# Nanobody mutations against a bacterial SCP orthologue domain-containing protein

Target sequence: MPARLKVLTAAELESADTKARVKHYLAVLETRAPGKSVEVRVPPFAAVQAIPGVRHTRGTPPAVVETDAETWLAVATGRTTWAEAVDSGKVAASGERTDLTPYLPLTEGTAP

Starting nanobody (VHH): QVQLQESGGGLVQPGGSLRLSCAASGFPVSTYYMSWVRQAPGEGREWVSGIMGRTGTTDYADSVKGRFTIARDNVKNTLYLLMDSLKSDDTAVYYCAKLDFTYGGFDLDKDWSWGQGTQVTVSS

The two are predicted to dock like this:
């Protein structure tokens, strides 16, 4: 069983390296938008399944978002908008529900 | 079926340069996240650099940023690491690694396919 990614405290984040920060924001997304409709990959560090899905056709690839750590951290913290990241060619997004704009930035708000 | 073969390592003086190659077979390098990972004597493996399969975006560990360049040749199905300004701290076995993601197989575990490694020694 893979371990669930942990949301860090503010103190832990202050001293976190890139790997820990990537994992932290993926954990926040998973908590804020639980689901299995989109696989969000940030190689080499982590991936999660997230985002509520109404219908997933069996036998087709799941929706995928793939980006590098620097770009992920930029969108997660609001330094770059989702649209800017996609337009720059640094995010590969294919399939339904891959527009993450409604969930970003991941630095504010508490998911219910 | 997946095979990765590194080459190009050797003994080099500080400040020198090397180019590592990783000949891949069994999969196209253009569709997977590919990386270089190194392991110094008595230490764990350290990710060095990676290249995104779909976007071609490159990334680097802070310790090598500005000195190392990852590249690939999709026709030859080969990954490269161009290493400049080498330091004694760069001495390690360098591995080519493929992150094993597939559509429909995206569980939370991370699996890597590894090559045999090539030794880089920077004598000070």
């Amino acid at each position: 069983m893979p371990a669930r990614l942990k949301v860090l405290t503010a103190a832990e984040l202050e001293s976190a390296d890139t790997k820990a920060r990537v994992k932290h924001y993926l954990a926040v997304l998973e908590t804020r938008a639980p689901g299995k409709s989109v696989e969000v990959r940030v190689p080499p560090f982590a991936a999660v399944q997230a985002i509520p899905g109404v219908r997933h056709t069996r036998g087709t690839p799941p929706a995928v978002v793939e980006t590098d750590a620097e770009t992920w951290l930029a969108v997660a913290t609001g330094r770059t908008t989702w649209a800017e990241a996609v337009d720059s060619g640094k995010v590969a997004a294919s399939g339904e529900r891959t527009d993450l704009t409604p969930y970003l930035p991941l630095t504010e708000g508490t998911a219910p | 079926q997946v095979q990765l073969q590194e080459s190009g390592g050797g003994l080099v003086q500080p400040g020198g340069s090397l180019r590592l190659s990783c000949a891949a077979s069994g999969f196209p390098v253009s569709t997977y996240y590919m990386s270089w990972v190194r392991q110094a004597p008595g230490e764990g493996r350290e990710w060095v650099s990676g290249i995104m399969g779909r976007t071609g975006t490159t990334d680097y560990a802070d310790s090598v940023k500005g000195r190392f360049t990852i590249a690939r040749d999709n026709v030859k199905n080969t990954l490269y690491l161009l290493m400049d300004s080498l330091k004694s701290d760069d001495t390690a076995v360098y591995y080519c690694a493929k992150l094993d993601f597939t559509y429909g197989g995206f569980d939370l575990d991370k699996d890597w396919s590894w090559g045999q490694g090539t030794q880089v020694t920077v004598s000070s």

Numbering is sequential along each chain rather than by an antibody scheme. The target site runs from E39 to Q49, where two strand segments flank the P43–P44 loop, and extends to E66–D68 and G89–A92. Target A3, L5, K19 and K23 lie nearby.

At the start, binder Y33 (CDR1), W47 (framework), L99 and W112 (both CDR3) gather around the two prolines, and F101 (CDR3) rests on target R41. CDR2 covers target P43, E66–D68 and A92.

All structures and binding changes here are predictions from a computational model, not measurements. Each trial mutates the reference, the best binder so far.

1. With M52N, D59M and F101D, the modelled complex seems more loosely bound. In the reference, M52 lies against target P43 and E66–D68, F101 meets target R41, and D59 has no stable partner. The variant cannot be placed reliably. Losing two hydrophobic contacts is a plausible cause, and the starting design stays.

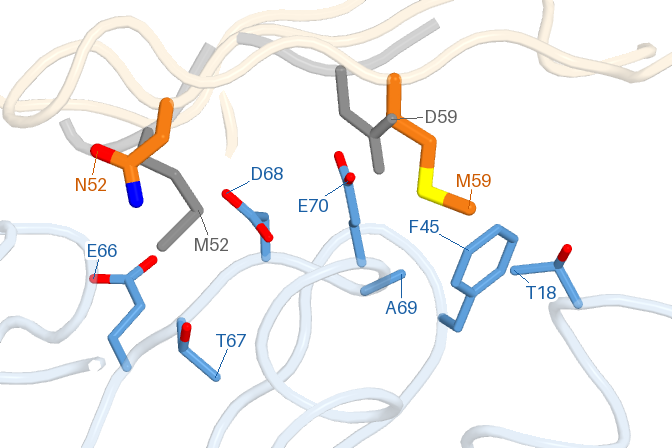
M52N and D59M near target E66, T67 and D68, with old side chains gray, new ones orange and target residues blue. The close-ups each come from a single predicted structure, whose polar contacts are dashed; only those that persist from model to model count as bonds in the text.

2. M52E in CDR2 and D109Y in CDR3 are predicted to weaken binding and are dropped. D109 has no lasting contact to lose, whereas M52E would put a carboxylate beside acidic target E66 and D68. The new pose is uncertain, but both polar replacements of M52 are consistent with a need for nonpolar packing.

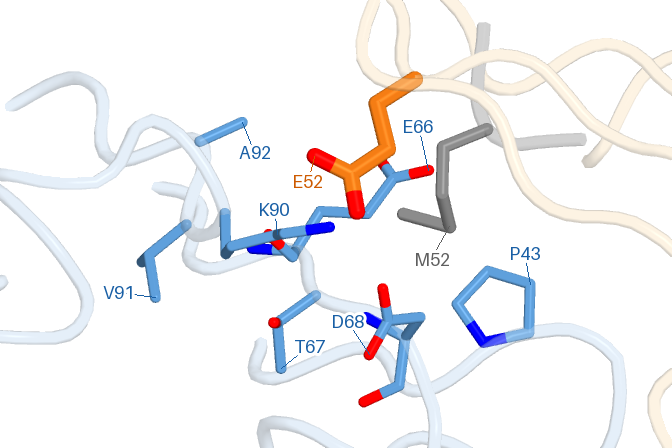
M52E beside target P43, E66, T67 and D68.

3. With T55R and Y103P installed, the nanobody is expected to be an inferior binder, so the reference stands. T55 touches target A92, while Y103 makes no consistent contact. Arginine may crowd CDR2, or proline may restrict CDR3, but no dependable structure emerges to test either idea.

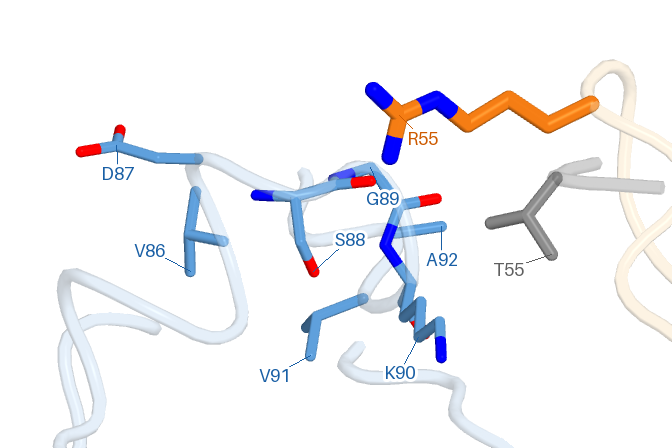
T55R, overlaid on the reference pose, near target G89–A92.

4. With L108I and W112V, binding is expected to decrease relative to the reference, and neither is kept. L108 only grazes target A47, but W112 sits on target P44. Aromatic rings pair well with proline, so valine may give up useful surface, although the variant's placement is unresolved.

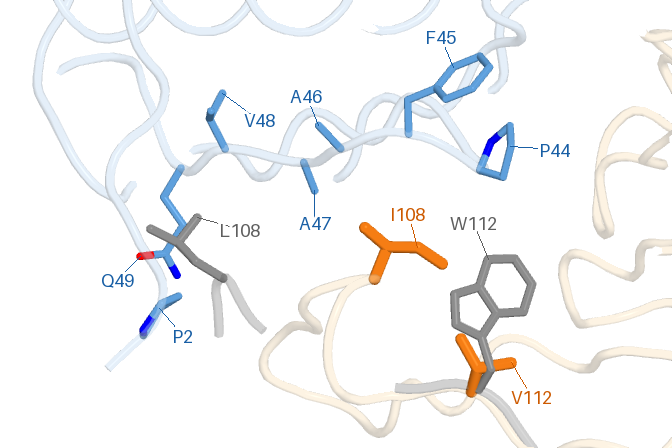
L108I and W112V, overlaid on the reference pose, near target P44–A47.

5. With R54M and T55N, the modelled complex seems about as tightly bound. M54 removes a positive charge near target R41, spreads over target V64, E66 and A92–S94, and makes a backbone hydrogen bond to E66. N55 keeps target A92 and bonds to the backbone of target G89. The pose shifts, adding contacts that include a backbone bond between binder G104 and target A47. These additions bring no clear predicted gain, and the reference is unchanged.

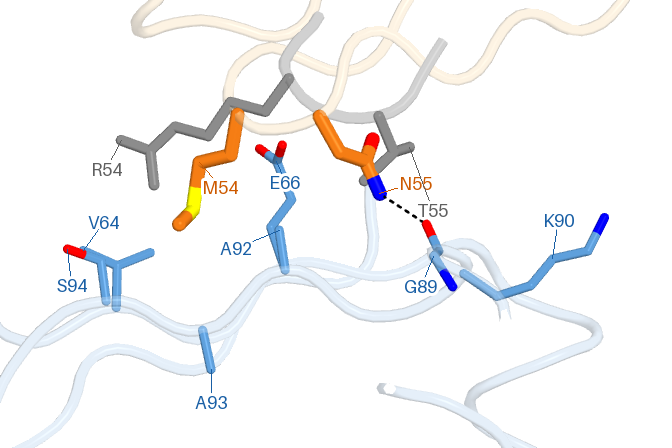
R54M and T55N among target V64, E66, G89 and A92–S94.

6. D59G in CDR2 and Y103L in CDR3 are predicted to strengthen binding, giving a new reference. Position 59 has no stable contact before or after, and L103 merely brushes target E39, Q49 and P62 as the binder repositions. Such light contacts do not explain the gain, and neither mutation can be credited alone.

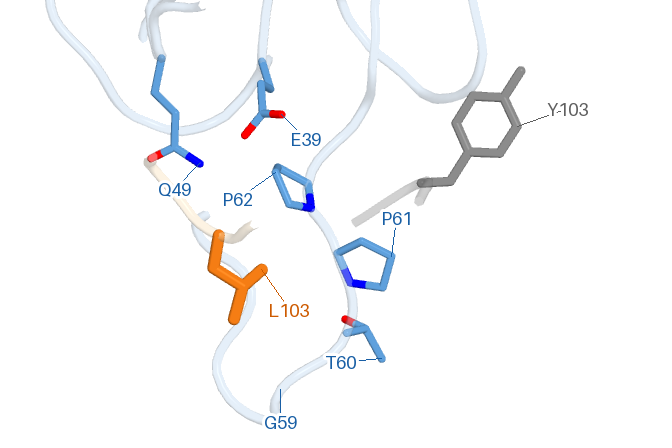
Y103L near target E39, Q49 and P62, with the old binder overlaid on the new pose.

7. With T57N, L99R and F106T installed, the nanobody is expected to be a far inferior binder, and all three are discarded. In the reference, T57 contacts target D68, L99 target P43, and F106 target A47. No reliable pose results; making two hydrophobic CDR3 residues polar may disrupt their fit against nonpolar partners.

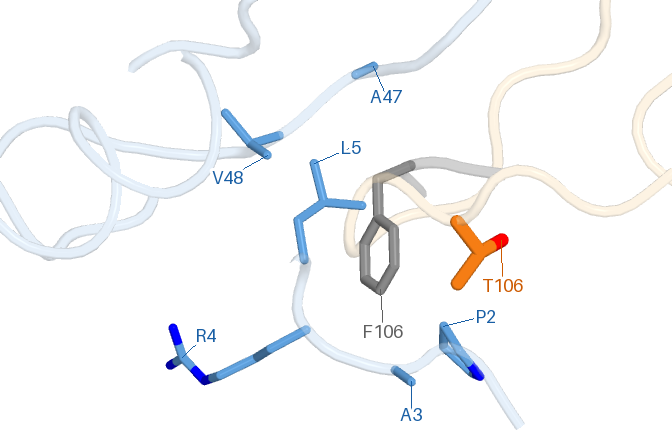
F106T near target A3, L5 and A47.

8. With Y33L and G104D, binding is expected to fall sharply relative to the reference, which stays. Y33 covers target P43 and P44, and the G104 backbone hydrogen-bonds to target E39. The variant's geometry is uncertain, but leucine removes an aromatic face from the prolines, and aspartate could repel E39 or strain the loop.

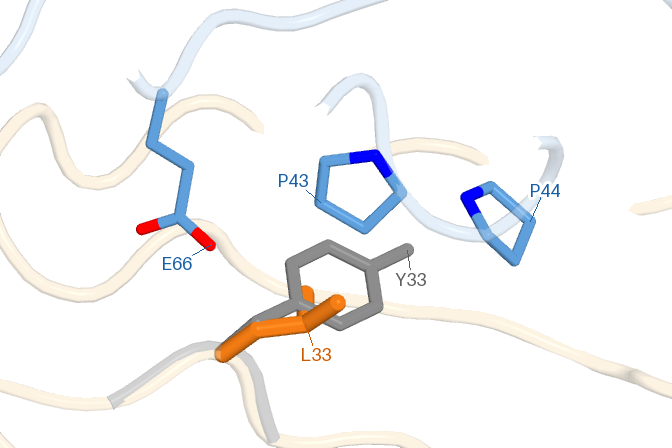
Y33L, overlaid on the reference pose, beside target P43 and P44.

9. With F101E, G105S and H106 replacing F106 (F106H), the modelled complex seems much more tightly bound, and it becomes the reference. E101 trades ring packing on target R41 for a backbone hydrogen bond to it, while binder L103 now packs against R41. Where F106 simply rests on target A47, H106 pairs backbones with it, bonds to the backbone of target A3 and touches target L5. Position 105 remains peripheral. The new hydrogen bonds may account for the gain, though no mutation is isolated.

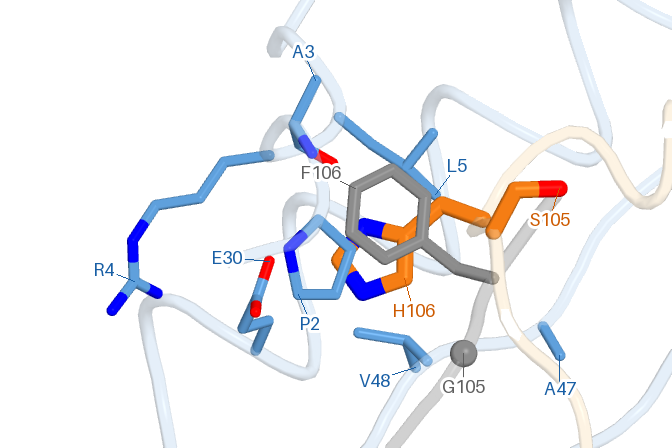
F106H and G105S near target P2, A3, L5 and A47.

10. Y33F, T55D and L99R, one in each CDR, are predicted to weaken binding greatly and are not retained. Y33F removes a hydroxyl beside the target prolines, T55D adds charge by target K90 and A92, and L99R adds a long cation where leucine skims target P43 and E66. The pose is unresolved. L99R also features in the large loss of trial 7, making it a suspect.

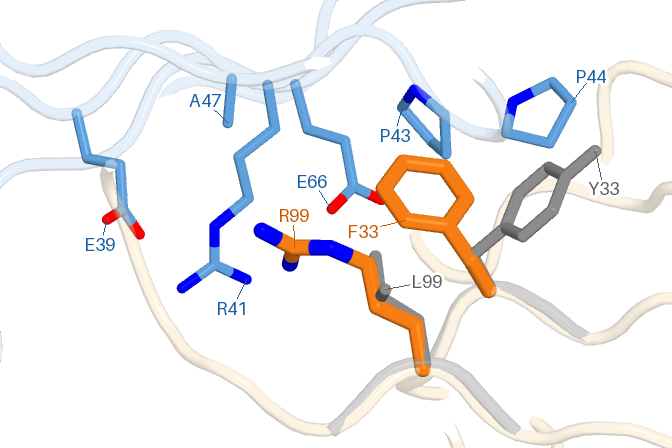
Y33F and L99R, overlaid on the reference pose, near target P43, P44 and E66.

11. With L103W and G104V installed, the nanobody is expected to be an inferior binder, so the reference holds. L103 contacts target E39 and R41, but the larger tryptophan keeps only E39. V104 loses glycine's faint contact with target P2. This stretch of CDR3 may have little room for extra bulk.

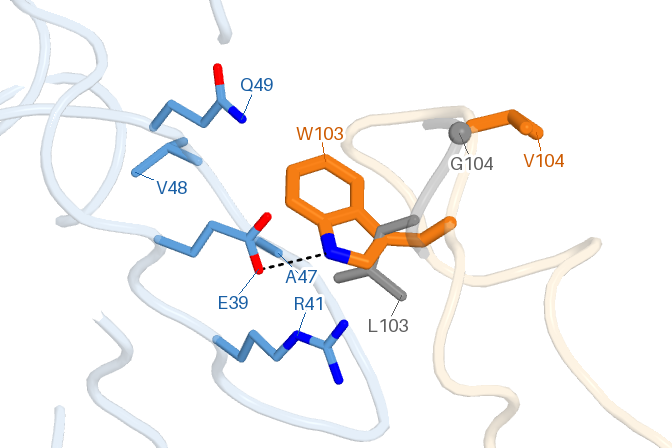
L103W and G104V near target E39, R41 and A47.

12. With L103Y and D109H, binding is expected to decrease, and both are dropped. Y103 leaves target E39 and R41, and H109 loses a marginal contact with target K19. Binder S105 gains hydrogen bonds to target E30 and Q49, but E101 releases target R41 and H106 releases target L5. Together with trials 6 and 11, this suggests that leucine suits position 103 better than a large aromatic.

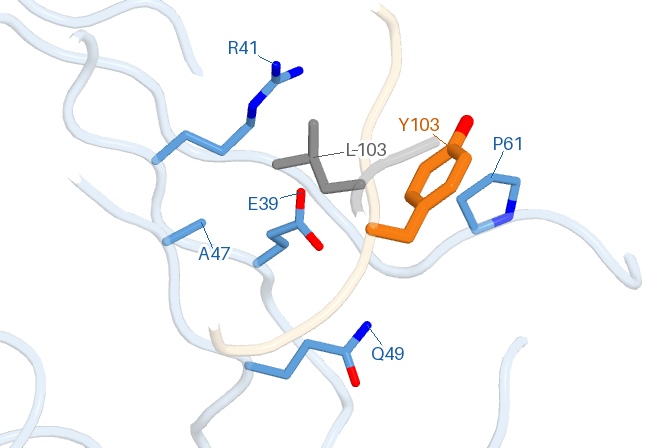
L103Y near target E39, R41 and Q49.

13. With G53A and T55V, the modelled complex seems more loosely bound, leaving the reference in place. A53 turns a glancing contact with target E66 into a backbone hydrogen bond, while V55 keeps target A92 but loses K90. Binder L108 gains a backbone bond to target F45, yet Y33 comes off target P44 and T57 off target D68. The lost packing may outweigh the new bonds.

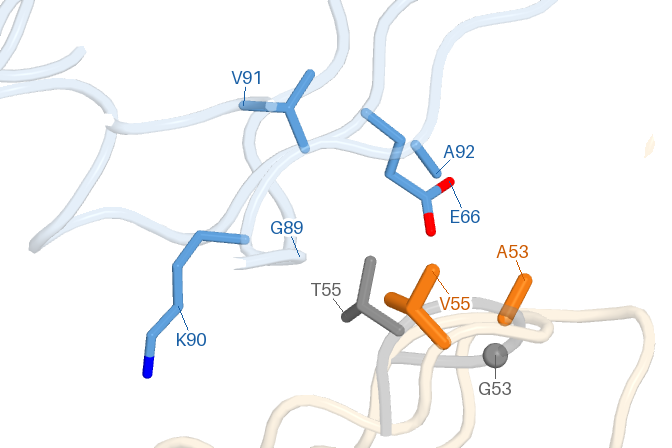
G53A and T55V beside target E66, K90 and A92.

14. R54Q in CDR2, with H106W and D107N in CDR3, is predicted to weaken binding, and none is kept. W106 abandons target A3 and L5 to lie along R41 and P43–A47, with backbone bonds to target F45 and K19. Q54 settles on target A92, and N107 loses its predecessor's light contacts. In the shifted pose, binder L103 and G104 engage target A47, but E101 and L103 let go of target R41, and L108 leaves target P43. Those losses may outweigh the broad tryptophan contact.

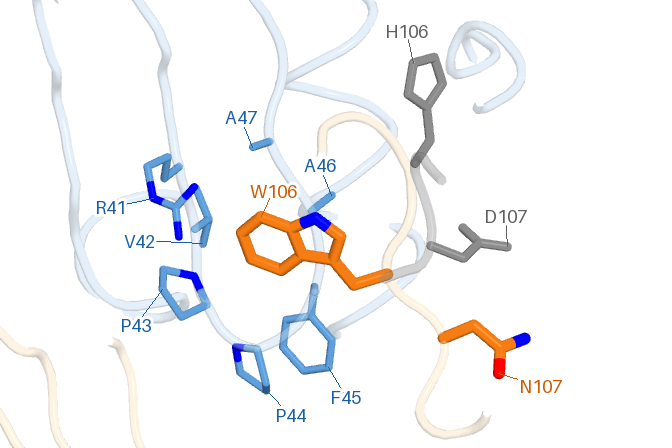
H106W and D107N along target R41–A47, with the old binder overlaid on the new pose.

15. With Y33R and H106L installed, the nanobody is expected to be a far inferior binder, and the pair is discarded. Arginine replaces the ring on target P43 and P44, and leucine cannot make histidine's side-chain bond to target A3. No trustworthy pose emerges. Every variant that replaces Y33 fares much worse, though always alongside other mutations.

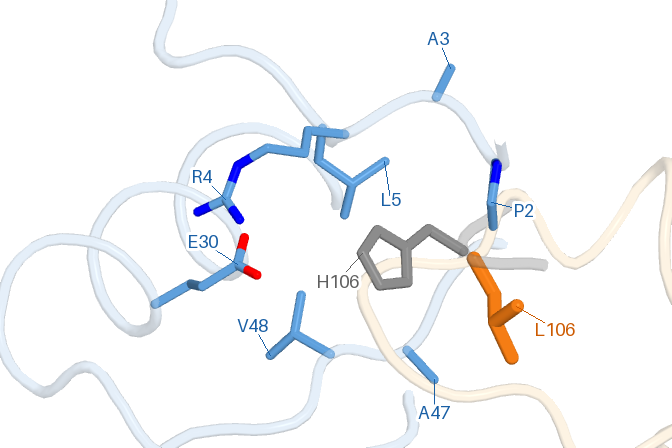
H106L near target A3, L5 and A47.

16. With E101Y and H106Y, binding is expected to increase greatly, and both are carried forward. Y101 packs against target R41 and E66 and hydrogen-bonds to E66, replacing the backbone bond to R41. Y106 moves from target A3 and L5 onto P43–A47, pairing backbones with F45. As the pose shifts, binder L103 exchanges target R41 for A47–Q49, and L108 leaves target P43 and F45. W106 makes similar contacts in trial 14 without a gain, so the benefit may depend on Y101 or on the two tyrosines together.

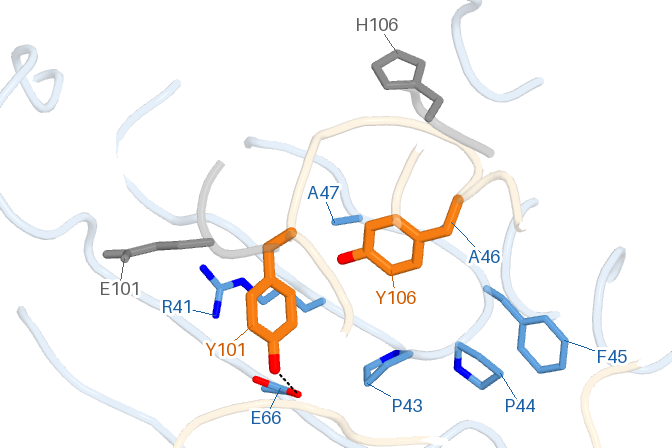
E101Y and H106Y against target R41, P43–A47 and E66, with the old binder overlaid on the new pose.

The best design comes from trial 16. It carries D59G, F101Y, Y103L, G105S and F106Y, has a confidently modelled interface, and is predicted to bind far better than the start.

Final sequence: QVQLQESGGGLVQPGGSLRLSCAASGFPVSTYYMSWVRQAPGEGREWVSGIMGRTGTTGYADSVKGRFTIARDNVKNTLYLLMDSLKSDDTAVYYCAKLDYTLGSYDLDKDWSWGQGTQVTVSS

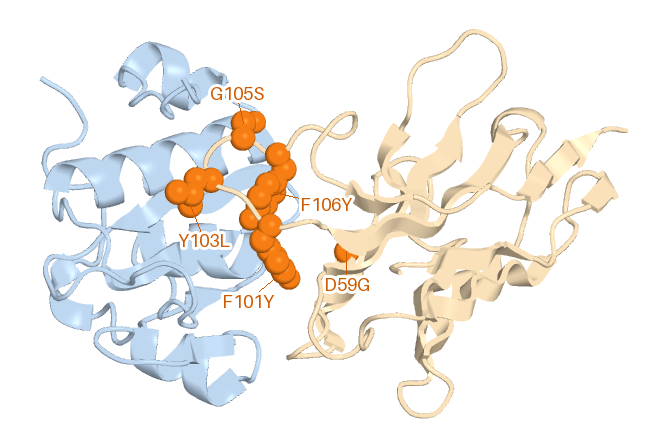
The final complex, with the target pale blue, the binder pale orange and side chains that differ from the start as orange spheres.

The predictions favor aromatic rings around target P43 and P44, supplied by binder Y33, W47, Y106 and W112. In CDR3 they favor a tyrosine at 101 spanning target R41 and E66, and a leucine at 103 against target E39 and A47–Q49. The backbones of G104 and Y106 pair with target A47 and F45, while the small, polar S105 bonds to target K23. In CDR2 they favor keeping nonpolar M52 on target E66 and T67, T55 on target K90 and A92, and T57 on target D68.

Because mutations are always tested in combination, what to avoid is less certain: replacing Y33, shrinking W112, polar residues at 52, arginine at 99, large aromatics at 103 and side chains at 104. Extra hydrogen bonds alone do not ensure better predicted binding, particularly when existing packing is lost.